Researcher: The target is the CRISPR type III-B/RAMP module-associated protein Cmr5 from Halanaerobiales, and the binder is a 116-residue nanobody.

Target sequence: MENKNVSLQISAYSYKCITEISDKKYKAKYKTIAKKLGQMILKNGLIQTLVFLHSKNKDEHKQLIKHLVKWWEKTSRLDGSLVTKEIDYEDEEMSTANQKALEKVTQLSSKNYKLYTKESLKLSIWLARLADGMIADEE

Starting design: QVQLQESGGGLVQAGGSLRLSCVASGRISINTILVWFRQAPGKERKFVAAILRDLLRYAESVKGRFTISRDNAKNTVHLQMNSLKPEDTAVYYCHSISVDTMAKYWGKGTQVTVSS

A model of the two together, with the target as the first chain:
């Protein structure tokens, strides 16, 4: 059972993500894919969802993968170092860092993969709701 | 239910300043995100600034010129707009998003016009 402190952490993180992209050219496209993220994970699984996003590799896809990876690093409900240990978004091109993250996710144990999937689903709900509230649709 | 009312808009010369206010009524928690958006005629509504507790965020185009602040005692959020430019001309909207309930509300907007 999650307590209130965990809910505040994920909402504050999601707020930072959405405000970060709110003045970008690709904000409406990010909103579109963020609203689909949860269903993609439920239908196809976390790995296949990351493969799809990475294969598209436009700004909105790259940013969404980064937002997932940084959440895994930040949340106390995961050992984020299993994926993020050798990844540095400040020193690497985003595509390269995202590729490394995807490779590490494919190497997770079944137990850890389920935990990462659960956390990604939780984040997807918050990203979708805040994107819906803070980002205008394409006109 | 939350009702939002903006005020403080008007006509100002380029380089001038305005201070917008948005008063929230009804049930507002500390976990409410308060956002300023703006919409120029014929353009999409654009993010300007947001505040969640002590977390402040700004659009790049206004960073350094605009300051968002919150007066919890008066249930009010402010937008101090300095060094105004003609491209800042827009209707400015206050928007709230409750993190607790996910409810969203919009104000009616206030016009800001910056003459050159």
């Amino acid at each position: 059972m999650e307590n209130k402190n965990v809910s505040l952490q994920i909402s504050a993180y999601s707020y930072k993500c959405i405000t970060e992209i709110s003045d970008k050219k690709y904000k409406a496209k990010y909103k579109t894919i963020a609203k689909k993220l949860g269903q993609m994970i439920l239908k196809n699984g976390l790995i296949q969802t990351l493969v799809f996003l990475h294969s598209k590799n436009k700004d909105e896809h790259k940013q969404l993968i980064k937002h997932l990876v940084k959440w895994w690093e930040k949340t106390s409900r995961l050992d984020g170092s299993l994926v993020t240990k050798e990844i540095d978004y400040e020193d690497e091109e985003m595509s390269t860092a995202n590729q490394k993250a995807l490779e590490k996710v494919t190497q997770l144990s079944s137990k850890n993969y389920k935990l990462y999937t659960k956390e990604s689903l939780k984040l997807s709900i918050w990203l979708a709701r805040l994107a819906d509230g803070m980002i205008a649709d394409e006109e | 239910q939350v009702q939002l009312q903006e005020s403080g808009g008007g006509l100002v010369q380029a380089g001038g300043s305005l201070r917008l206010s948005c008063v929230a009524s009804g049930r507002i928690s500390i976990n409410t995100i308060l956002v300023w958006f703006r919409q120029a005629p014929g353009k999409e509504r654009k993010f300007v600034a947001a505040i969640l507790r002590d977390l402040l965020r700004y659009a790049e185009s206004v960073k350094g010129r605009f300051t968002i602040s919150r007066d919890n005692a008066k249930n009010t959020v402010h937008l101090q707009m300095n060094s105004l430019k003609p491209e800042d001309t827009a209707v400015y909207y206050c928007h709230s998003i409750s993190v607790d309930t996910m409810a969203k509300y919009w104000g009616k907007g206030t016009q800001v016009t910056v003459s050159s």

How does the starting design sit?

Modeller: Every structure and outcome here is computed, and none is measured. Numbering runs sequentially along each chain, without an antibody scheme.

Binder CDR2 gathers around target Y15: A50, I51 and L55 hydrogen-bond to it through their backbones, L52 and R57 lie against it, and R57 also hydrogen-bonds to target T19. In CDR3, I97 meets target G133 and M134, V99 meets target W126, M102 rests on target R129, and K104 forms a salt bridge with target D132.

Researcher: Does L to A at binder position 56 improve binding?

Modeller: Yes, a large predicted improvement. This CDR2 residue only grazes target Y15, as leucine or as alanine, so the contacts do not explain the gain. A smaller side chain may let the loop settle more comfortably. A56 is carried forward.

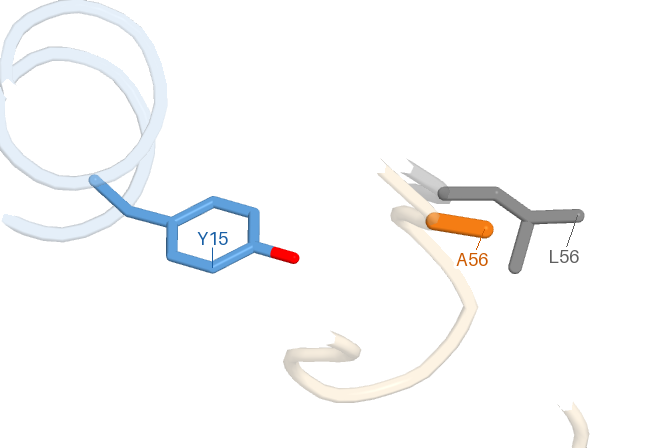
L to A at position 56 beside target Y15, with the old side chain gray, the new one orange and target residues blue. Each close-up shows one of several predicted models, with close polar atoms joined by dashes; the text goes by what most predictions agree on, which may be fewer bonds.

Researcher: Should L to F at position 55 go into affinity maturation?

Modeller: No, it is predicted to undermine binding badly. L55 in CDR2 touches target Y15 and makes a backbone hydrogen bond to it. The variant cannot be placed reliably, perhaps because the rigid ring crowds this turn. L55 stays.

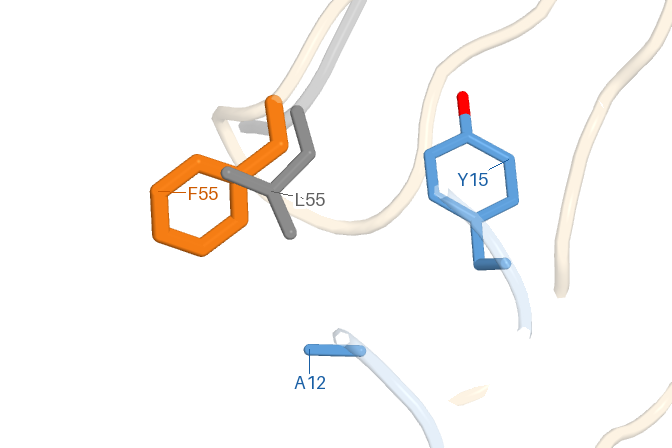
L to F at position 55, with target A12 and Y15.

Researcher: Where does I to Y at position 51, with R to Y at position 57, stand against the best design so far?

Modeller: Far behind in the predictions, so neither is kept. In CDR2, I51 bonds to target Y15 through its backbone, while R57 lies along target Y15, K16 and T19. No dependable pose emerges with two tyrosines, and this step cannot separate their effects.

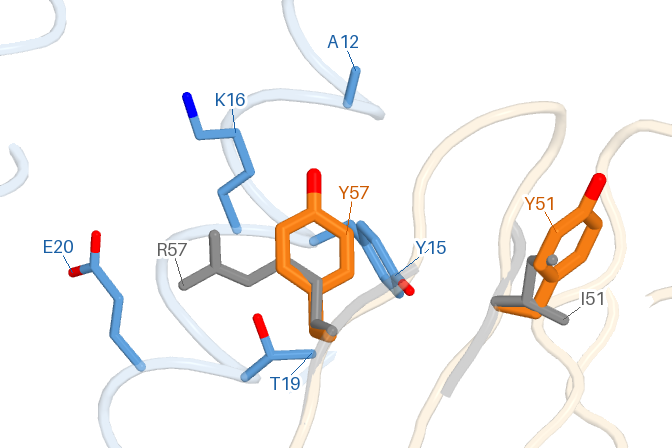
I to Y at position 51 and R to Y at position 57, laid onto the earlier pose, with target Y15, K16 and T19.

Researcher: True or false: A to I at position 59 would outperform the best design so far.

Modeller: False, it is expected to do far worse. Either residue at this CDR2 position touches target D23. A larger, branched hydrocarbon may sit poorly beside that acidic loop residue, though the unchanged contact does not establish why. A59 stays.

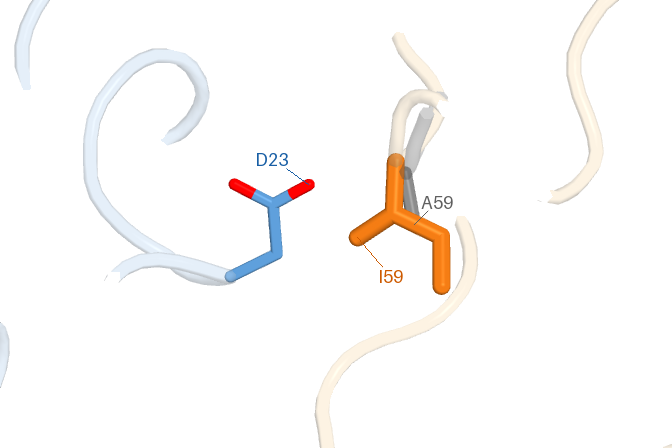
A to I at position 59, with target D23.

Researcher: Could L to R at position 52, plus R to K at position 57, boost affinity?

Modeller: No, predicted binding falls sharply, and both are dropped. Both original CDR2 residues rest on target Y15, and the variant has no trustworthy pose. Arginine puts charge into a hydrophobic contact, and lysine may fail to reproduce the hydrogen bond to target T19. Either could be responsible.

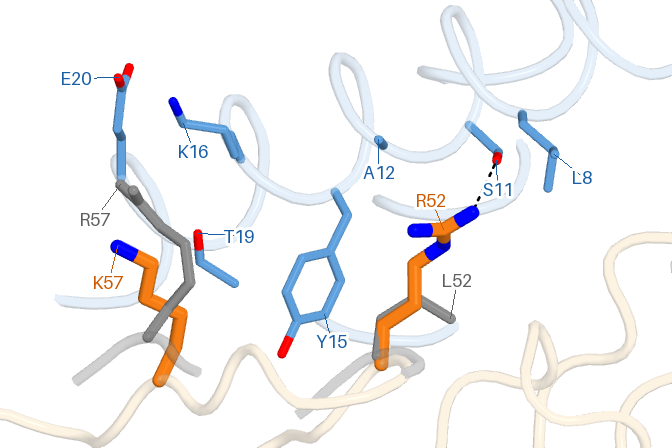
L to R at position 52 and R to K at position 57, with target A12, Y15 and T19.

Researcher: Is R to H at position 57, with V to I at position 99, an improvement?

Modeller: No, a large predicted regression, so neither is kept. Histidine lacks the reach of R57 along the target helix, and isoleucine adds bulk where CDR3 meets target W126. The variant's placement is too uncertain to say which matters.

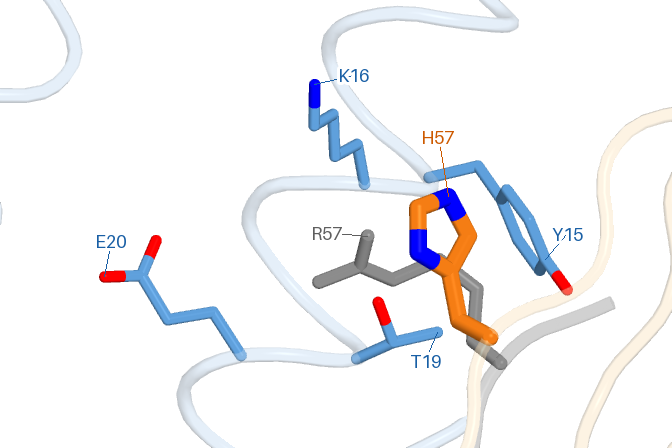
R to H at position 57, with target Y15, K16 and T19.

Researcher: Should R to L at position 53 and D to E at position 100 go forward?

Modeller: No, together they are predicted to weaken binding greatly. R53 in CDR2 only brushes target L8, S11 and A12, and D100 in CDR3 has no consistent contact. Such light involvement does not explain why the variant lacks a reliable pose.

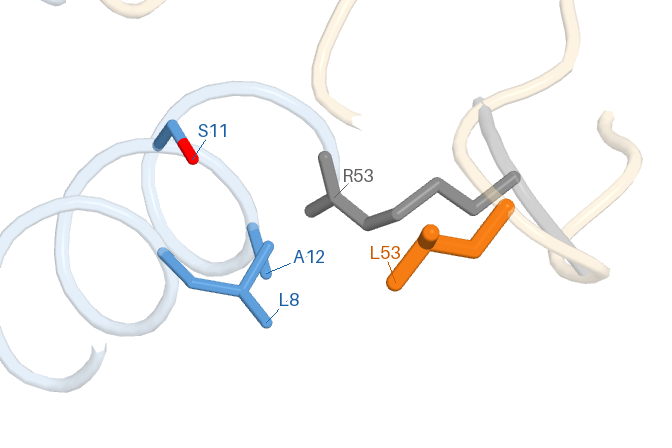
R to L at position 53, with target L8, S11 and A12.

Researcher: Where does M to W at position 102 stand?

Modeller: Ahead of the best design so far in predicted binding. Methionine at this CDR3 position rests on target R129 alone, whereas tryptophan spans target W126, R129 and L130. Its broad ring plausibly suits the aromatic and aliphatic surface of that helix. Binder framework F37 also gains contact with target M134. W102 is carried forward alongside A56.

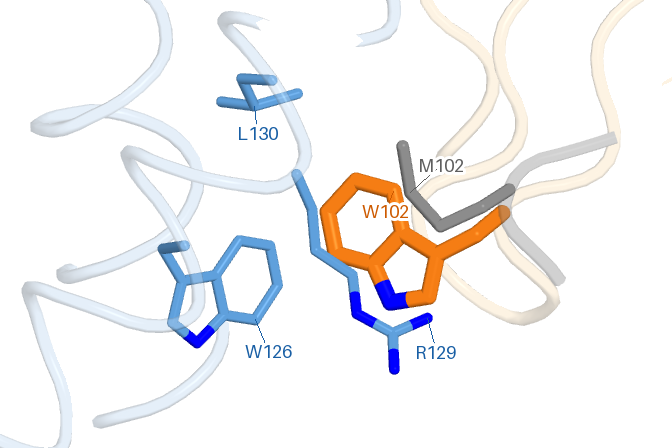
M to W at position 102, with target W126, R129 and L130.

Researcher: True or false: R to F at position 53 would outperform this design.

Modeller: False, it is predicted to underperform. Arginine skims target L8, S11 and A12, and phenylalanine settles against L8, but binder L55 loses its packing against target Y15. The new hydrophobic contact may come at the expense of the fit of CDR2. R53 stays.

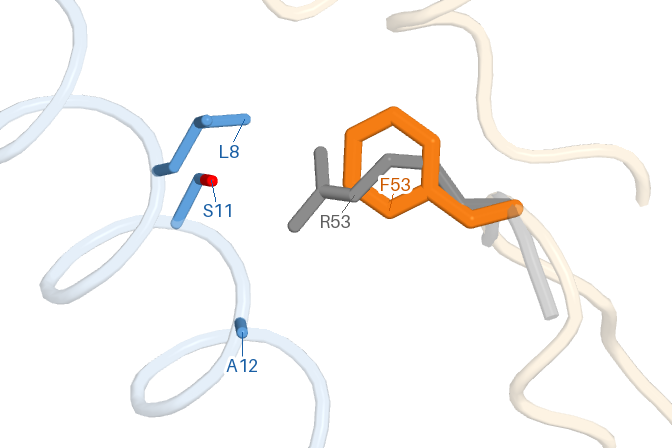
R to F at position 53, with target L8, S11 and A12.

Researcher: Could A to N at position 50, with W to D at position 102, strengthen binding?

Modeller: No, modelled binding is much weaker, and neither is kept. In CDR2, N50 still hydrogen-bonds to target Y15 but loses alanine's packing. D102 forms a salt bridge with target R129, yet gives up target W126 and L130 and brings its negative charge near target D132. The pose shifts, and binder I33 comes off target Y15. The salt bridge apparently cannot offset the combined costs.

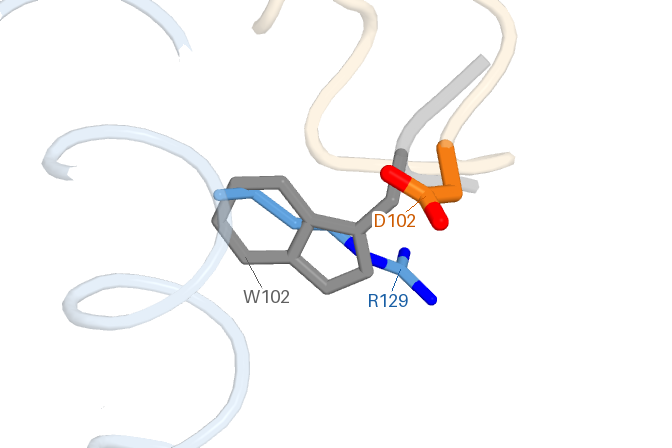
W to D at position 102 with target R129, the old binder laid onto the new pose.

Researcher: Is W to V at position 102 an improvement?

Modeller: No, a large predicted regression, with no credible pose. Valine is hydrophobic but probably too short to cover target W126, R129 and L130 as tryptophan does. W102 stays.

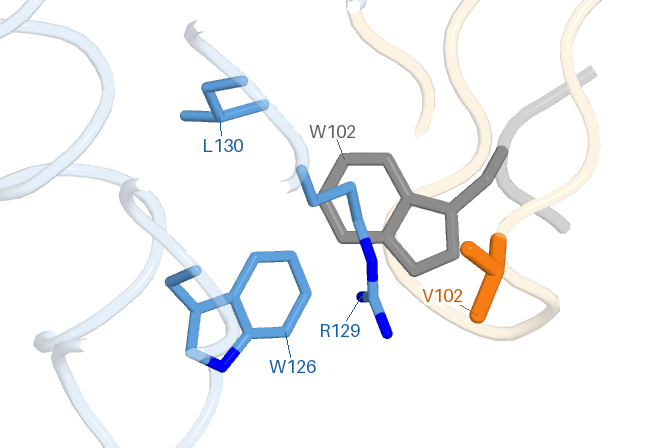
W to V at position 102, with target W126, R129 and L130.

Researcher: Should L to E at position 55 and I to L at position 97 go into affinity maturation?

Modeller: Yes, the pair is predicted to boost binding. E55 preserves the packing and backbone hydrogen bond with target Y15. L97 keeps target G133 and M134 and adds L130, perhaps because leucine branches farther from the backbone. Binder E44 no longer sits near the like-charged target E138, although binder F37 loses target M134. Neither replacement can take the credit alone, and both join A56 and W102.

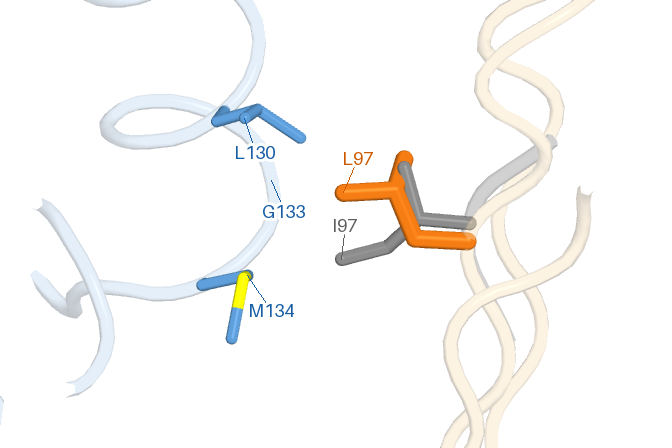
I to L at position 97, with target L130, G133 and M134.

Researcher: Where does L to G at position 52 stand against that design?

Modeller: Far behind in predicted binding, with no dependable placement. L52 both lies against target Y15 and bonds to it through the backbone. Glycine removes the side chain and may also loosen CDR2. L52 stays.

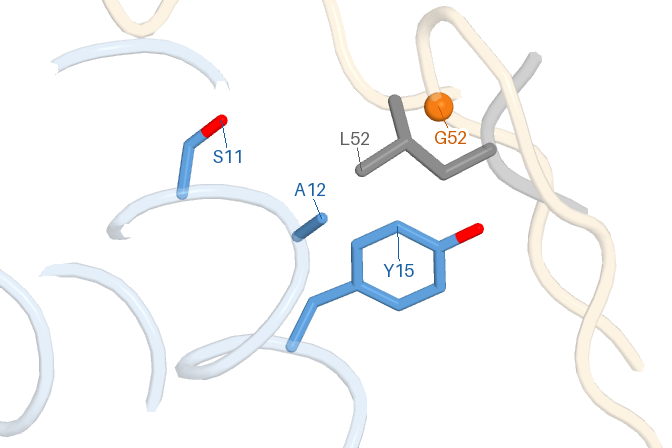
L to G at position 52, with target S11, A12 and Y15.

Researcher: True or false: L to I at position 52, with E to F at position 55, would beat the best design so far.

Modeller: False, it is predicted to fall far short, and neither is kept. L52 and E55 both engage target Y15, and the variant's pose is unresolved. Phenylalanine at 55 already fares badly alone, so this step says little about isoleucine at 52.

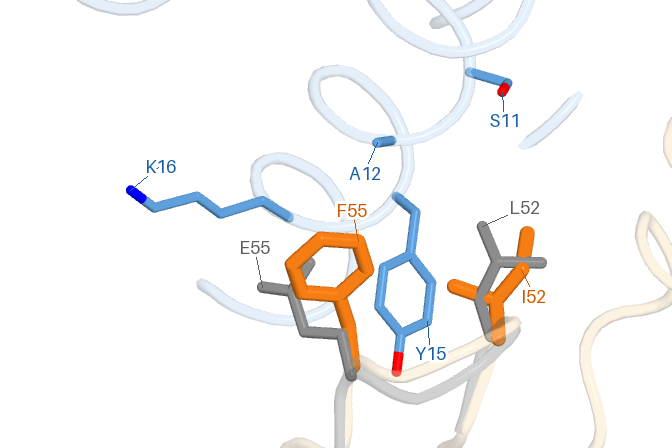
L to I at position 52 and E to F at position 55, laid onto the earlier pose, with target A12, Y15 and K16.

Researcher: Could R to T at position 57 boost affinity?

Modeller: No, predicted binding drops steeply. Threonine touches target Y15 and T19 but loses K16, and the hydrogen bond moves from T19 to Y15. Binder F47, R53 and A59 lose contacts with target T19, S11 and D23 respectively, and binder E44 again nears target E138. A new salt bridge from binder E55 to target K16 does not appear to compensate. R57 stays.

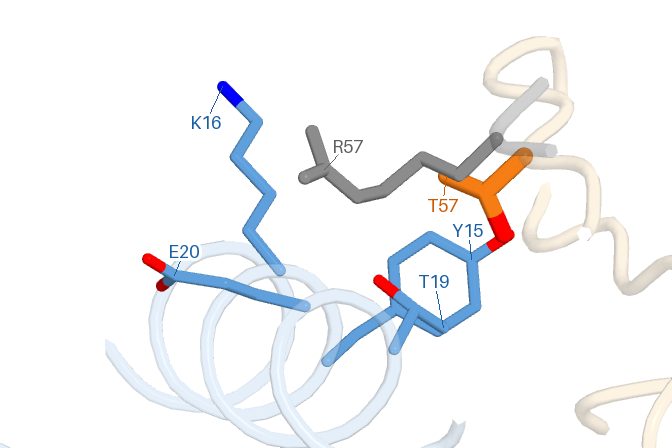
R to T at position 57, with target Y15, K16 and T19.

Researcher: Does R to Y at position 57, on its own, improve binding?

Modeller: No, it is a large predicted regression, without a reliable pose. Tyrosine is big and can hydrogen-bond, but its stiff ring presumably cannot follow target Y15, K16 and T19 as arginine's flexible chain does. R57 is retained.

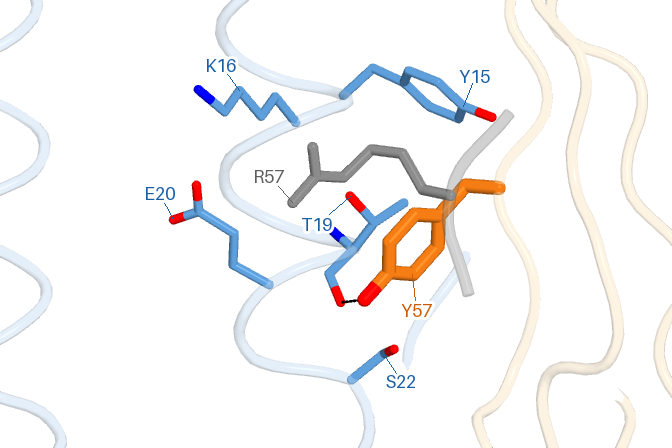
R to Y at position 57, with target Y15, K16 and T19.

Researcher: Should K to S at position 104 go forward?

Modeller: No, it is expected to weaken binding. K104 in CDR3 pairs with target D132, whereas short, neutral serine makes no lasting contact. The lost salt bridge is the likely cost.

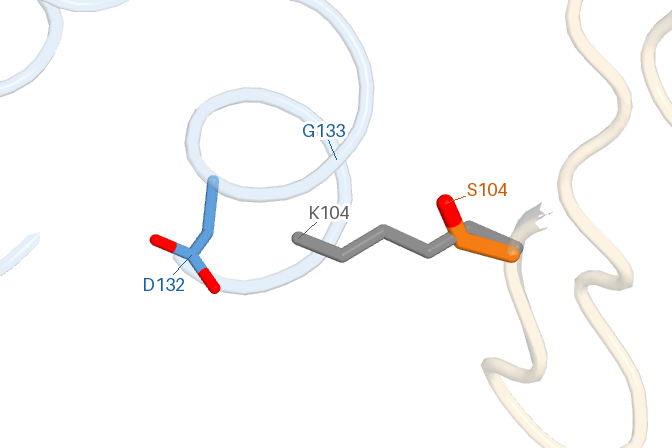
K to S at position 104, with target D132 and G133.

Researcher: Where does R to H at position 57, with V to P at position 99, stand?

Modeller: Far behind the best design so far in the predictions, so neither is kept. Proline retains valine's contact with target W126, adding target L130 and a backbone hydrogen bond to R129. Histidine still touches target Y15 and T19 but loses K16 and the hydrogen bond to T19. Binder E44, F47 and I51 also lose their links to target K27, T19 and Y15 respectively. Earlier steps make position 57 the likelier cause, but proline is not cleared.

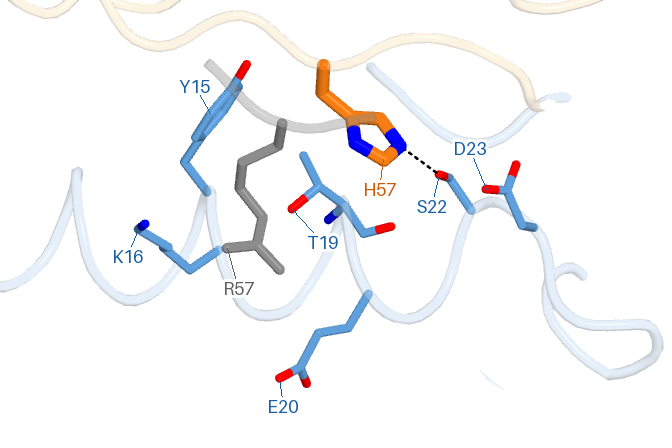
R to H at position 57, with target Y15, K16 and T19.

Researcher: Which design is best overall?

Modeller: The one combining L to E at position 55, L to A at position 56, I to L at position 97 and M to W at position 102. Its predicted binding is far better than that of the starting design, and its interface is modelled with confidence.

Final design: QVQLQESGGGLVQAGGSLRLSCVASGRISINTILVWFRQAPGKERKFVAAILRDEARYAESVKGRFTISRDNAKNTVHLQMNSLKPEDTAVYYCHSLSVDTWAKYWGKGTQVTVSS

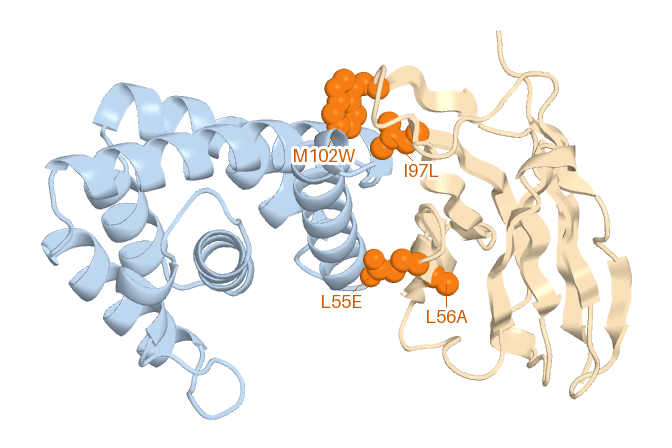
The whole final complex, with the target pale blue, the binder pale orange and side chains that differ from the start as orange spheres.

Researcher: What does this target want from a binder?

Modeller: The predictions favor a grip on two helical patches. Around target Y15 and T19, they favor backbone hydrogen bonds from CDR2, leucine at binder position 52, and the long, hydrogen-bonding arginine at 57. Small alanines suit 56 and 59, though the contacts do not show why.

Along target W126 to M134, they favor a broad tryptophan at binder position 102 and a positive lysine at 104 facing target D132. Leucine at 97 and glutamate at 55 are supported as a pair.

They disfavor phenylalanine at binder positions 53 and 55, glycine at 52, threonine or tyrosine at 57, isoleucine at 59, valine at 102 and serine at 104. They also weigh against gaining a contact elsewhere while giving up part of the hold on target Y15 and T19.